# Designing a minibinder against a clostridial RNase III inhibitor

An exposed β-strand poses a chemical problem: a partner must satisfy its backbone hydrogen bonds while also fitting the oily and charged side chains around it. Here the strand belongs to an RNase III inhibitor from Clostridia, possibly one domain of the protein, and the partner is a 72-residue minibinder. Every structure and effect on binding below is a model's informed guess, not a measurement.

Target: MYLMIQVAQKDITKMNYIDAIVVAANKNLQTGTGLYKNIHRCAGERLLKECCLLGGCKEGEAKITGGYNLPCRYIIHTVAPVWIDGNYGEKELLERCYINSLKLALKYDIHSIAFSAIPTGRSTYPPSIAAEIAIKTVMDFIYKYPEKIDLIEWAISGERICRAYRKALKNVNYLYDGYI

Starting binder: MIELTDEHIKIFKEILEKAKKFLKENGYDGFITIFIKLGKDKDGKEYIVVAFIDKNDDDDDIEIILFIKPLN

Predicted starting complex, target first:
Amino acid sequence: MYLMIQVAQKDITKMNYIDAIVVAANKNLQTGTGLYKNIHRCAGERLLKECCLLGGCKEGEAKITGGYNLPCRYIIHTVAPVWIDGNYGEKELLERCYINSLKLALKYDIHSIAFSAIPTGRSTYPPSIAAEIAIKTVMDFIYKYPEKIDLIEWAISGERICRAYRKALKNVNYLYDGYI
Amino acid sequence: MIELTDEHIKIFKEILEKAKKFLKENGYDGFITIFIKLGKDKDGKEYIVVAFIDKNDDDDDIEIILFIKPLN
Repeated sequence: MYLMIQVAQKDITKMNYIDAIVVAANKNLQTGTGLYKNIHRCAGERLLKECCLLGGCKEGEAKITGGYNLPCRYIIHTVAPVWIDGNYGEKELLERCYINSLKLALKYDIHSIAFSAIPTGRSTYPPSIAAEIAIKTVMDFIYKYPEKIDLIEWAISGERICRAYRKALKNVNYLYDGYI
Repeated sequence: MIELTDEHIKIFKEILEKAKKFLKENGYDGFITIFIKLGKDKDGKEYIVVAFIDKNDDDDDIEIILFIKPLN
């Protein structure tokens, strides 16, 4: 059993080979702005109804819903921390976003998962730091829970943010010891 | 450093077969470089990694797909 992991510049709302997408949400799980607004618009009003029943989502938490009119089976909603200066637990909260999203994936028997940028490109969270946390957290998770997920993809629409995630993934490849 | 074993070679071959199928099925036929790594991360976690790398044009953009097998 092998994990495939990649970063691609794609519209996450159109991925028809992914069981679940993970998206940066607001605390109220309401339509909001940017990608999250588009997620709600594409999924339809039944998504908003389910989100209302969930009672919100705290920073570092993740909640799961149906995908509705999106091609995926599930949407995992997670609320990223607001970046201040890195000394207010922003790293740990962002790690929790990934860990809690991946735990939901295991609970719902999800084998293919795609992440949008978390936090979004509109956030002040430095993209290189967020991307490095994302990759490391995922690598730590797959090591702890081997052979559970077959496909992990970051589907990033913005070129600058996508490049940050590609560089983080490349660094994993070049920083390993023991190349033969 | 991880010493290469017959089991590692078997895993590498299995990764290559799955990777070829995936890349063909998803229209990824521009990749030009394959790297194979047996190594540890900073925490000592061991992996077999096959990286497919395509550097488009002369810019700094690098497209990479990893196939990863954690070793226990």

The binder's third strand pairs with target L3 and I5 through the backbone of I68 and L66. Its first helix lies against target Y2 and M4, and its second strand reaches target Y143 and Y176. The starting binder is the initial running best, and all edits are to the binder.

## 1. K40I and I65Q

K40, in the first strand, grazes target L175 and Y176. I65, in the third, rests on target M4 and Q6.

The predicted outcome for engagement of the target is a large loss. The model cannot place the variant reliably. Polar glutamine may cover methionine less well than isoleucine does, though K40I could also contribute.

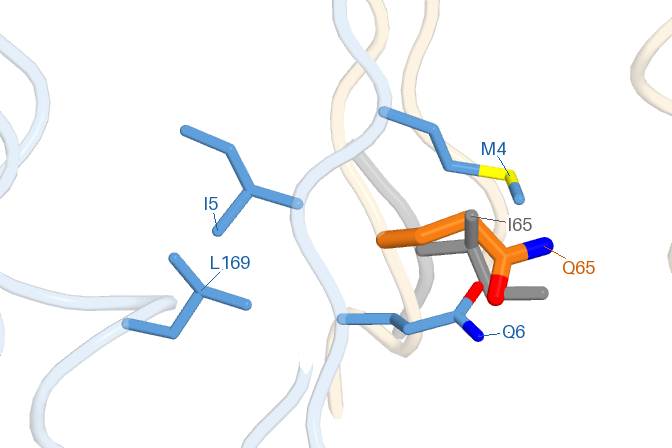
I65Q near target M4, I5, Q6 and L169, with the old side chain gray, the new one orange and target residues blue. These views use one predicted model apiece and draw its polar contacts as dashes; the discussion ignores those that don't recur across predictions.

## 2. I36V, D61S and F67Y

I36, in the first strand, has no lasting target contact. Loop residue D61 forms a salt bridge with target R163 but lies near the like-charged E159. F67, in the third strand, covers target M4.

Per the model, these edits probably lower affinity sharply, and no dependable pose emerges. Serine gives up the salt bridge and tyrosine adds a hydroxyl to a nonpolar contact. Either might be costly.

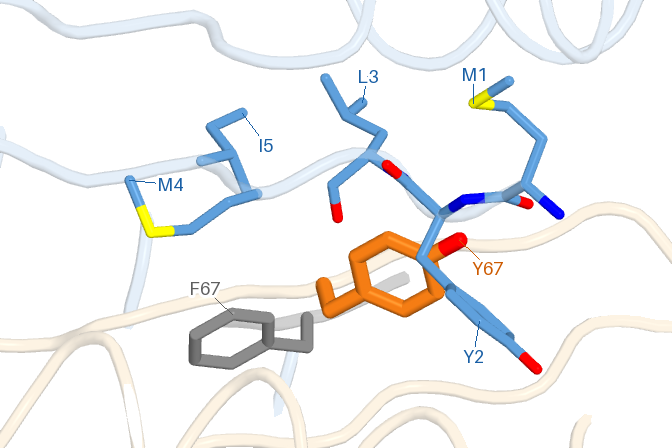
F67Y near target Y2, L3 and M4, with the variant laid onto the earlier pose.

## 3. P70V and L71I

P70 ends the third strand against target Y143, which also hydrogen-bonds to the backbone of binder L71.

The expected effect on affinity is detrimental, and the binder's placement becomes uncertain. Both new residues branch at the β-carbon, which may disturb the backbone beside Y143.

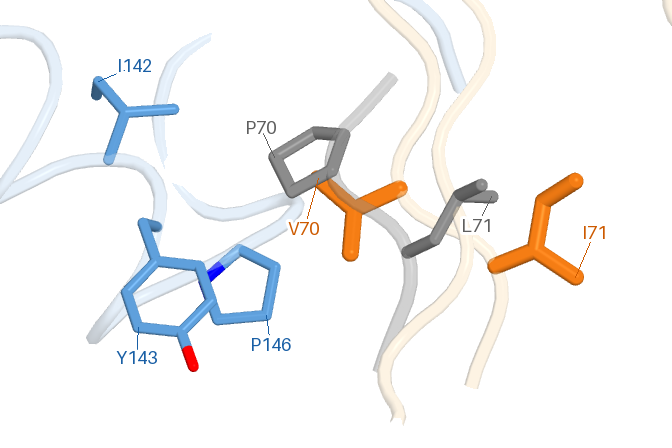
P70V and L71I near target I142, Y143 and P146.

## 4. E14F and I64S

E14, in the first helix, touches and hydrogen-bonds to target Y2. I64, in the third strand, lies against target L169 and K170.

This variant gives a predicted loss of affinity, with no trustworthy pose. Phenylalanine cannot keep the hydrogen bond, and serine offers little to a leucine or to lysine's hydrocarbon stem. The two possible costs cannot be separated.

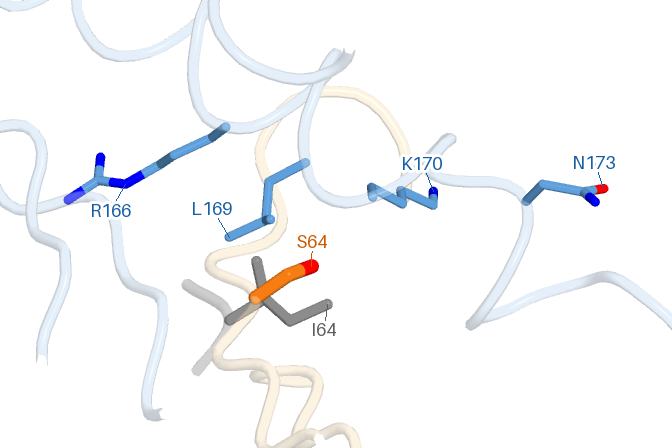
I64S near target R166, L169, K170 and N173.

## 5. D43E, L66V and I68F

Loop residue D43 pairs with target K136, close to the like-charged D140. Besides their backbone hydrogen bonds, L66 contacts target L169, and I68 contacts target I5 and M139.

With these edits, the binder is expected to bind less avidly, and the model finds no convincing placement. Shrinking one side chain and enlarging another may spoil the fit that holds the paired strands together.

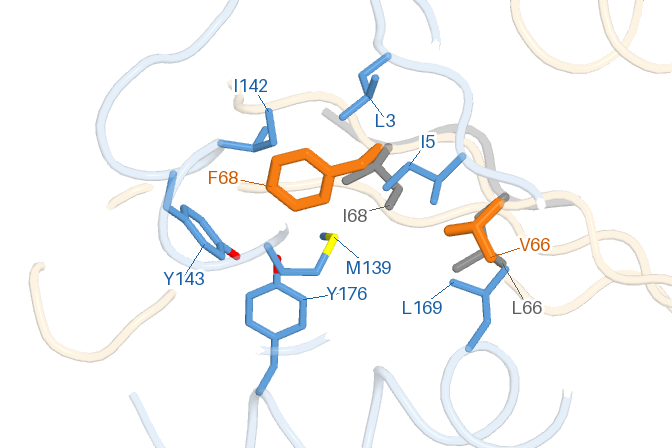
I68F and L66V near target L3, I5, M139 and L169.

## 6. E14I, P70I and L71V

E14 hydrogen-bonds to target Y2, while P70 and the L71 backbone meet target Y143.

The model suggests a far looser binder than the running best, without a reliable pose. As in design 3, β-branched residues occupy positions 70 and 71. The additional removal of E14's hydrogen-bonding group might explain the larger drop.

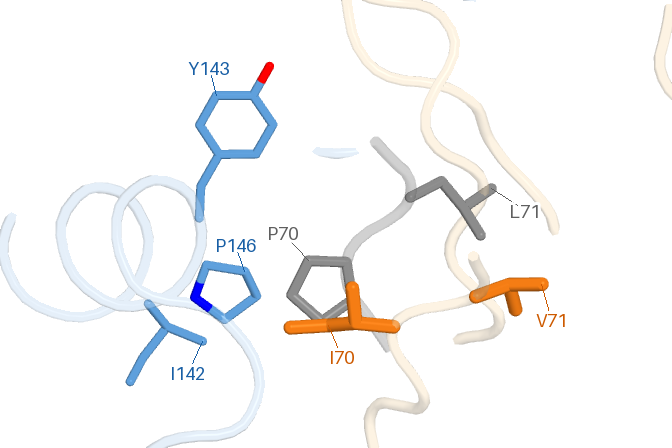
P70I and L71V near target I142, Y143 and P146.

## 7. L38F and I65Q

L38, in the first strand, brushes target D177, Y179 and I180. I65 sits on target M4 and Q6.

The computed outcome for engagement is a large loss, and the pose is unresolved. I65Q has now fared badly with different partner edits, which suggests, without isolating the cause, that position 65 needs a nonpolar side chain.

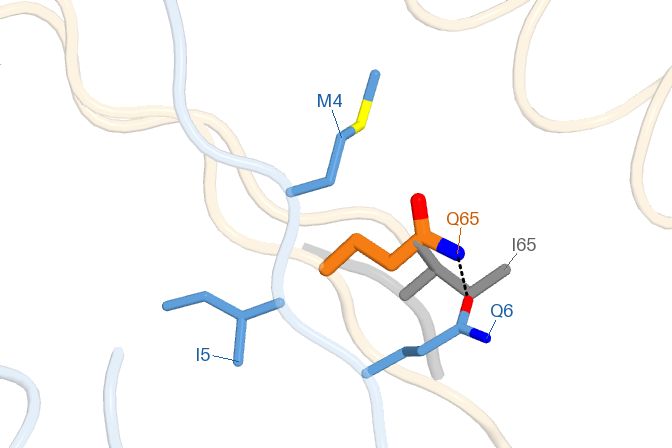
I65Q near target M4, I5 and Q6.

## 8. I34D and P70F

I34, in the first strand, makes no persistent target contact. P70 leans on target Y143.

Per the model, the pair probably boosts affinity greatly, and this design becomes the running best. The pose shifts: D34 forms a salt bridge with target K170, and F70 lies against target P146 and E147. Binder K45, Y47 and D61 gain contact with target P146, L175 and R163, respectively. Meanwhile K45 leaves target D140 and Y143, and binder K37 loses its hydrogen bond to the target N173 backbone.

A flat aromatic ring suits a proline surface, perhaps reaching where valine and isoleucine could not. The new charge pair is an equally plausible contributor.

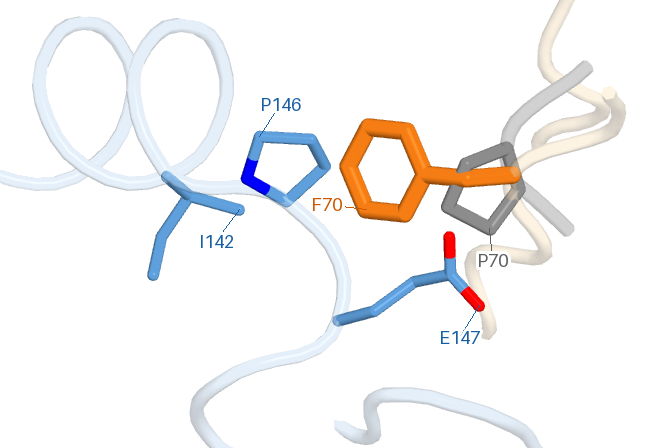
P70F near target I142, P146 and E147, with the old binder laid onto the new pose.

## 9. G39V, I64V and L71I

Neither G39, in the first strand, nor L71 steadily contacts the target in this pose. I64 meets target L169 and K170.

Little effect on affinity is expected, so the running best stands. V39 and I71 remain out of contact, and binder Y47 loses target L175. V64 keeps both of its partners, suggesting that a slightly smaller nonpolar residue suffices here.

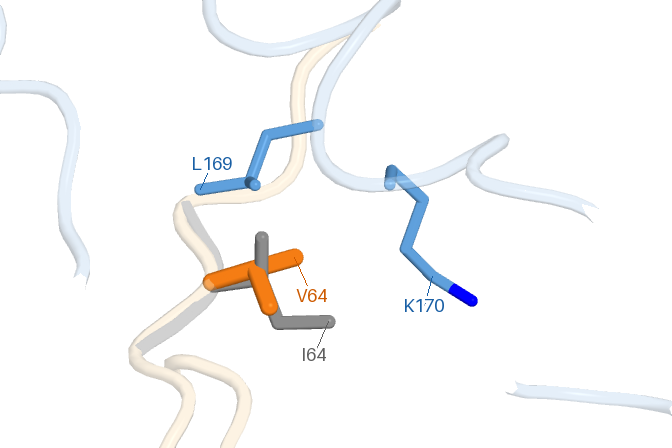
I64V beside target L169 and K170.

## 10. I2V, F12R and K37R

I2, near the N-terminus, and F12, in the first helix, have no regular target partners. K37, in the first strand, rests on target Y176.

The variant shows a predicted affinity loss. R37 only skims target Y179 and I180, R12 finds no partner, and binder Y47 loses target L175. Yet V2 gains target Y179, and binder L38 forms a backbone hydrogen bond with it. Leaving Y176, or putting a charge where F12 may support the fold, could outweigh those gains.

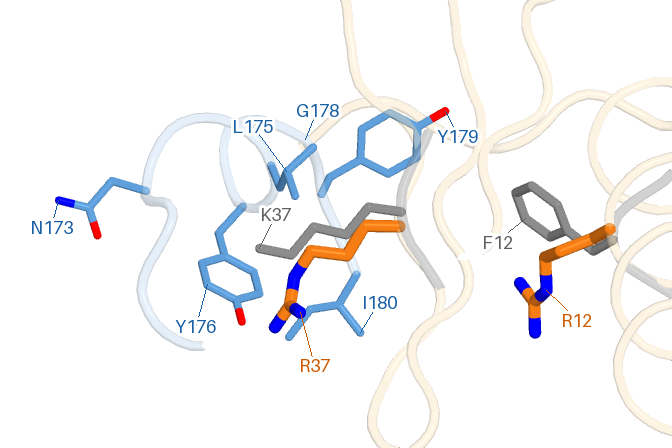
K37R and F12R near target L175, Y176, Y179 and I180.

## 11. F12M and I15F

Both residues lie in the first helix, and neither has a sustained target contact in the running best.

With these edits, the binder is predicted to bind more avidly, and both are carried forward. F15 reaches target Y2, binder Y28 gains target M4, and M12 makes no steady contact. Aromatic contact with the tyrosine is a likely reason, although M12 could help indirectly.

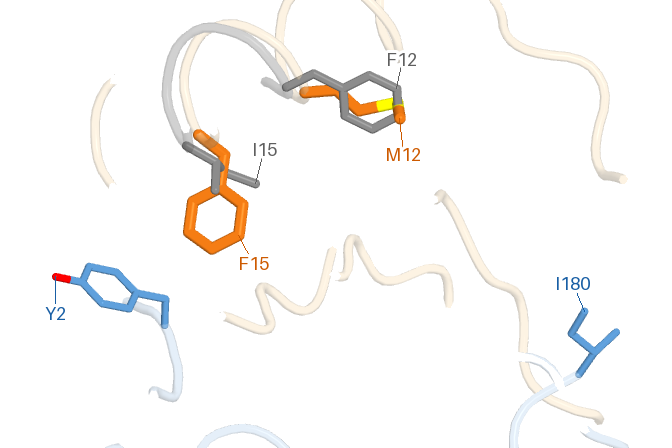
I15F and F12M with target Y2 and I180.

## 12. Y47F and I62P

Y47, in the second strand, contacts target Y143 and L175. Loop residue I62 lies along target K170.

These edits are predicted to make a looser binder than the running best. F47 keeps only Y143, and P62 merely grazes target R166. Binder I53 loses target K170, and binder D61 loses its salt bridge to target R166, though it also escapes E159. Proline's constrained backbone may reshape the loop, and the missing tyrosine hydroxyl may matter too.

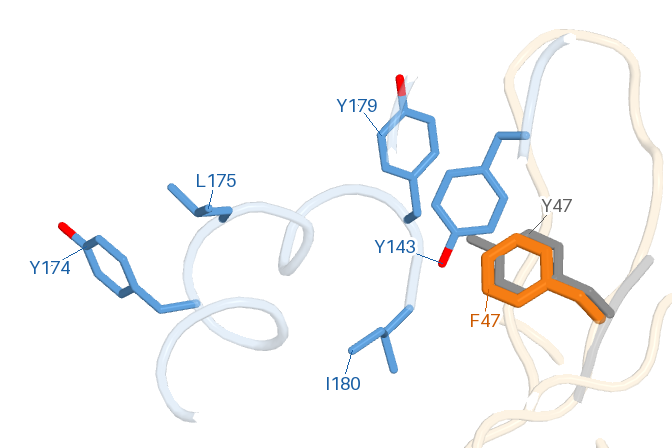
Y47F near target Y143, Y174, L175, Y179 and I180.

## 13. L38N, D41N and F67T

In the first strand, L38 lightly touches target L175, and D41 skims target Y143 and Y179. F67 spans target Y2 and M4.

The modelled outcome for engagement is a large loss, with no credible pose. Threonine is probably too small to cover both residues. Together with design 2, this hints that position 67 prefers a large, wholly nonpolar ring, though other edits accompany both changes.

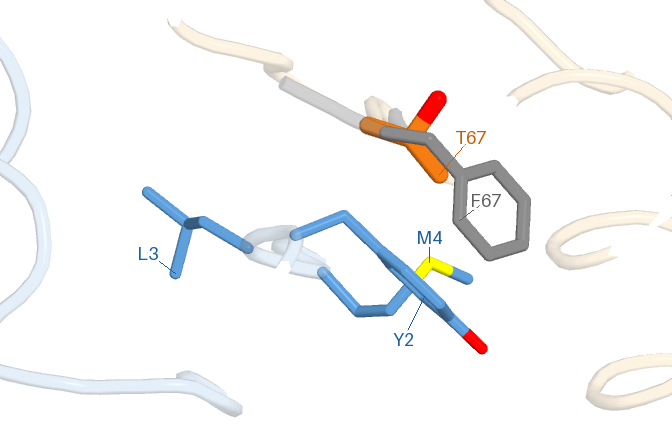
F67T near target Y2, L3 and M4.

## 14. Y47F, D54N and F70K

Y47 meets target Y143 and L175, while D54, also in the second strand, has no steady partner. F70 covers target Y143, P146 and E147.

Per the model, these edits probably lower affinity. The pose shifts, F47 keeps only Y143, and N54 stays out of contact. Binder E63 loses target R166, and binder D61 moves away from target E159. K70 touches only E147, without forming a salt bridge, so the ring's broad surface seems more useful here than a complementary charge.

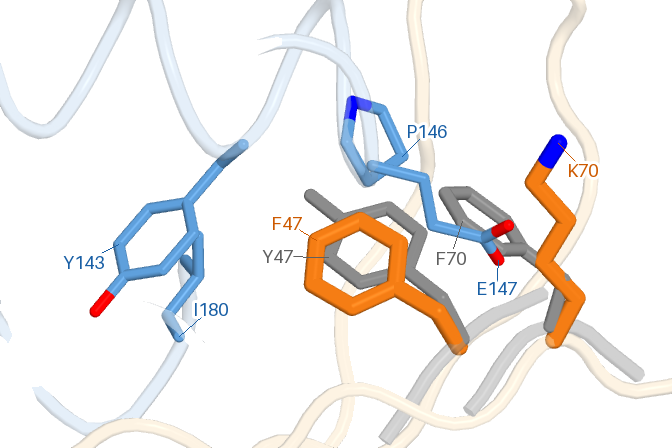
F70K and Y47F near target Y143, P146, E147 and I180, with the old binder laid onto the new pose.

## 15. E7D, A19M and N72Q

E7 and A19, in the first helix, make no lasting target contact. The terminal N72 brushes target E147.

The predicted effect on affinity is beneficial, and all three edits enter the running best. M19 reaches target Y2 as binder K18 loses it, while D7 and Q72 have no steady partners. Methionine's long, flexible side chain plausibly fits against the ring, making it the likeliest contributor.

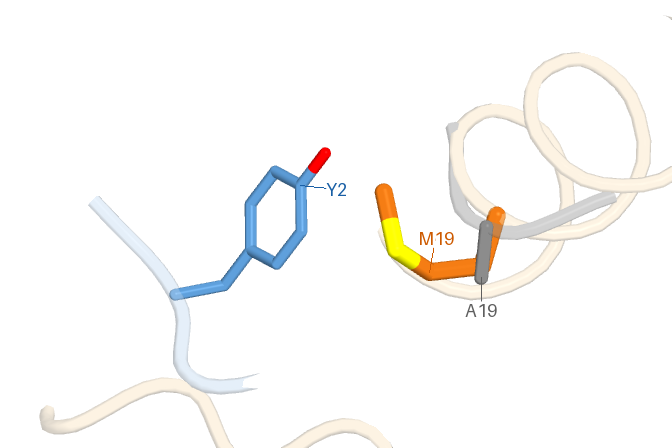
A19M beside target Y2.

## 16. K45F and I62P

K45, in the second strand, rests on target P146, and I62 on target K170.

This variant gives a predicted affinity loss. F45 has no stable contact, and P62 again only grazes target R166. Binder I68 gains target Y143, but binder Y28 loses its hydrogen bond to target Q6, and binder Y47 and V49 lose target Y176. As in design 12, proline forfeits the K170 contact, a plausible shared cause.

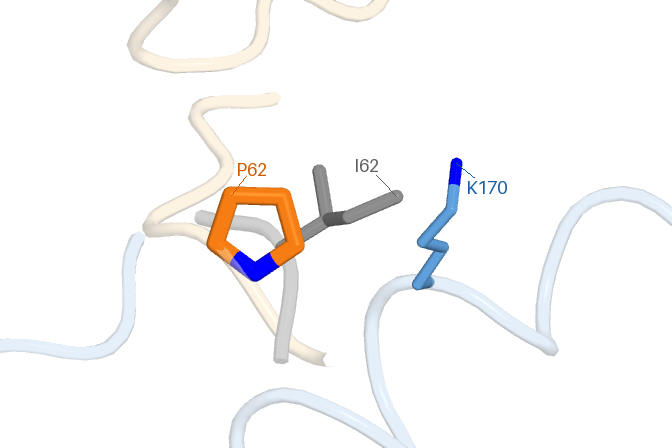
I62P near target K170.

## What this target wants from a binder

The best overall is design 15, predicted to bind far better than the start, with a confidently modelled interface. It carries E7D, F12M, I15F, A19M, I34D, P70F and N72Q.

Final binder: MIELTDDHIKIMKEFLEKMKKFLKENGYDGFITDFIKLGKDKDGKEYIVVAFIDKNDDDDDIEIILFIKFLQ

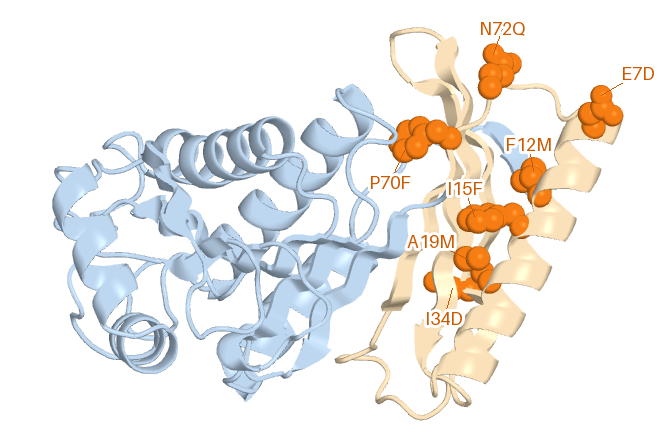
The final complex, with the target pale blue, the binder pale orange and side chains that differ from the start as orange spheres.

The predictions favor a strand, paired through L66 and I68 to target I5 and L3, with nonpolar side chains around it. Binder F15, M19 and F67 cover target Y2, while F22, Y28, I65 and F67 cover target M4. They also favor an aromatic ring at position 70 against target Y143, P146 and E147, and tyrosine at 47 against target Y143 and Y176.

Along the target helix bearing L169 and K170, the preferred binder offers isoleucine at 62 and isoleucine or valine at 64. Its acidic residues meet the target's basic ones: D34 pairs with K170, and D61 with R163 and R166.

The predictions argue against polar replacements at 64, 65 and 67, proline at 62, and lysine or β-branched residues at 70. Because every design combines edits, each of these preferences remains an inference.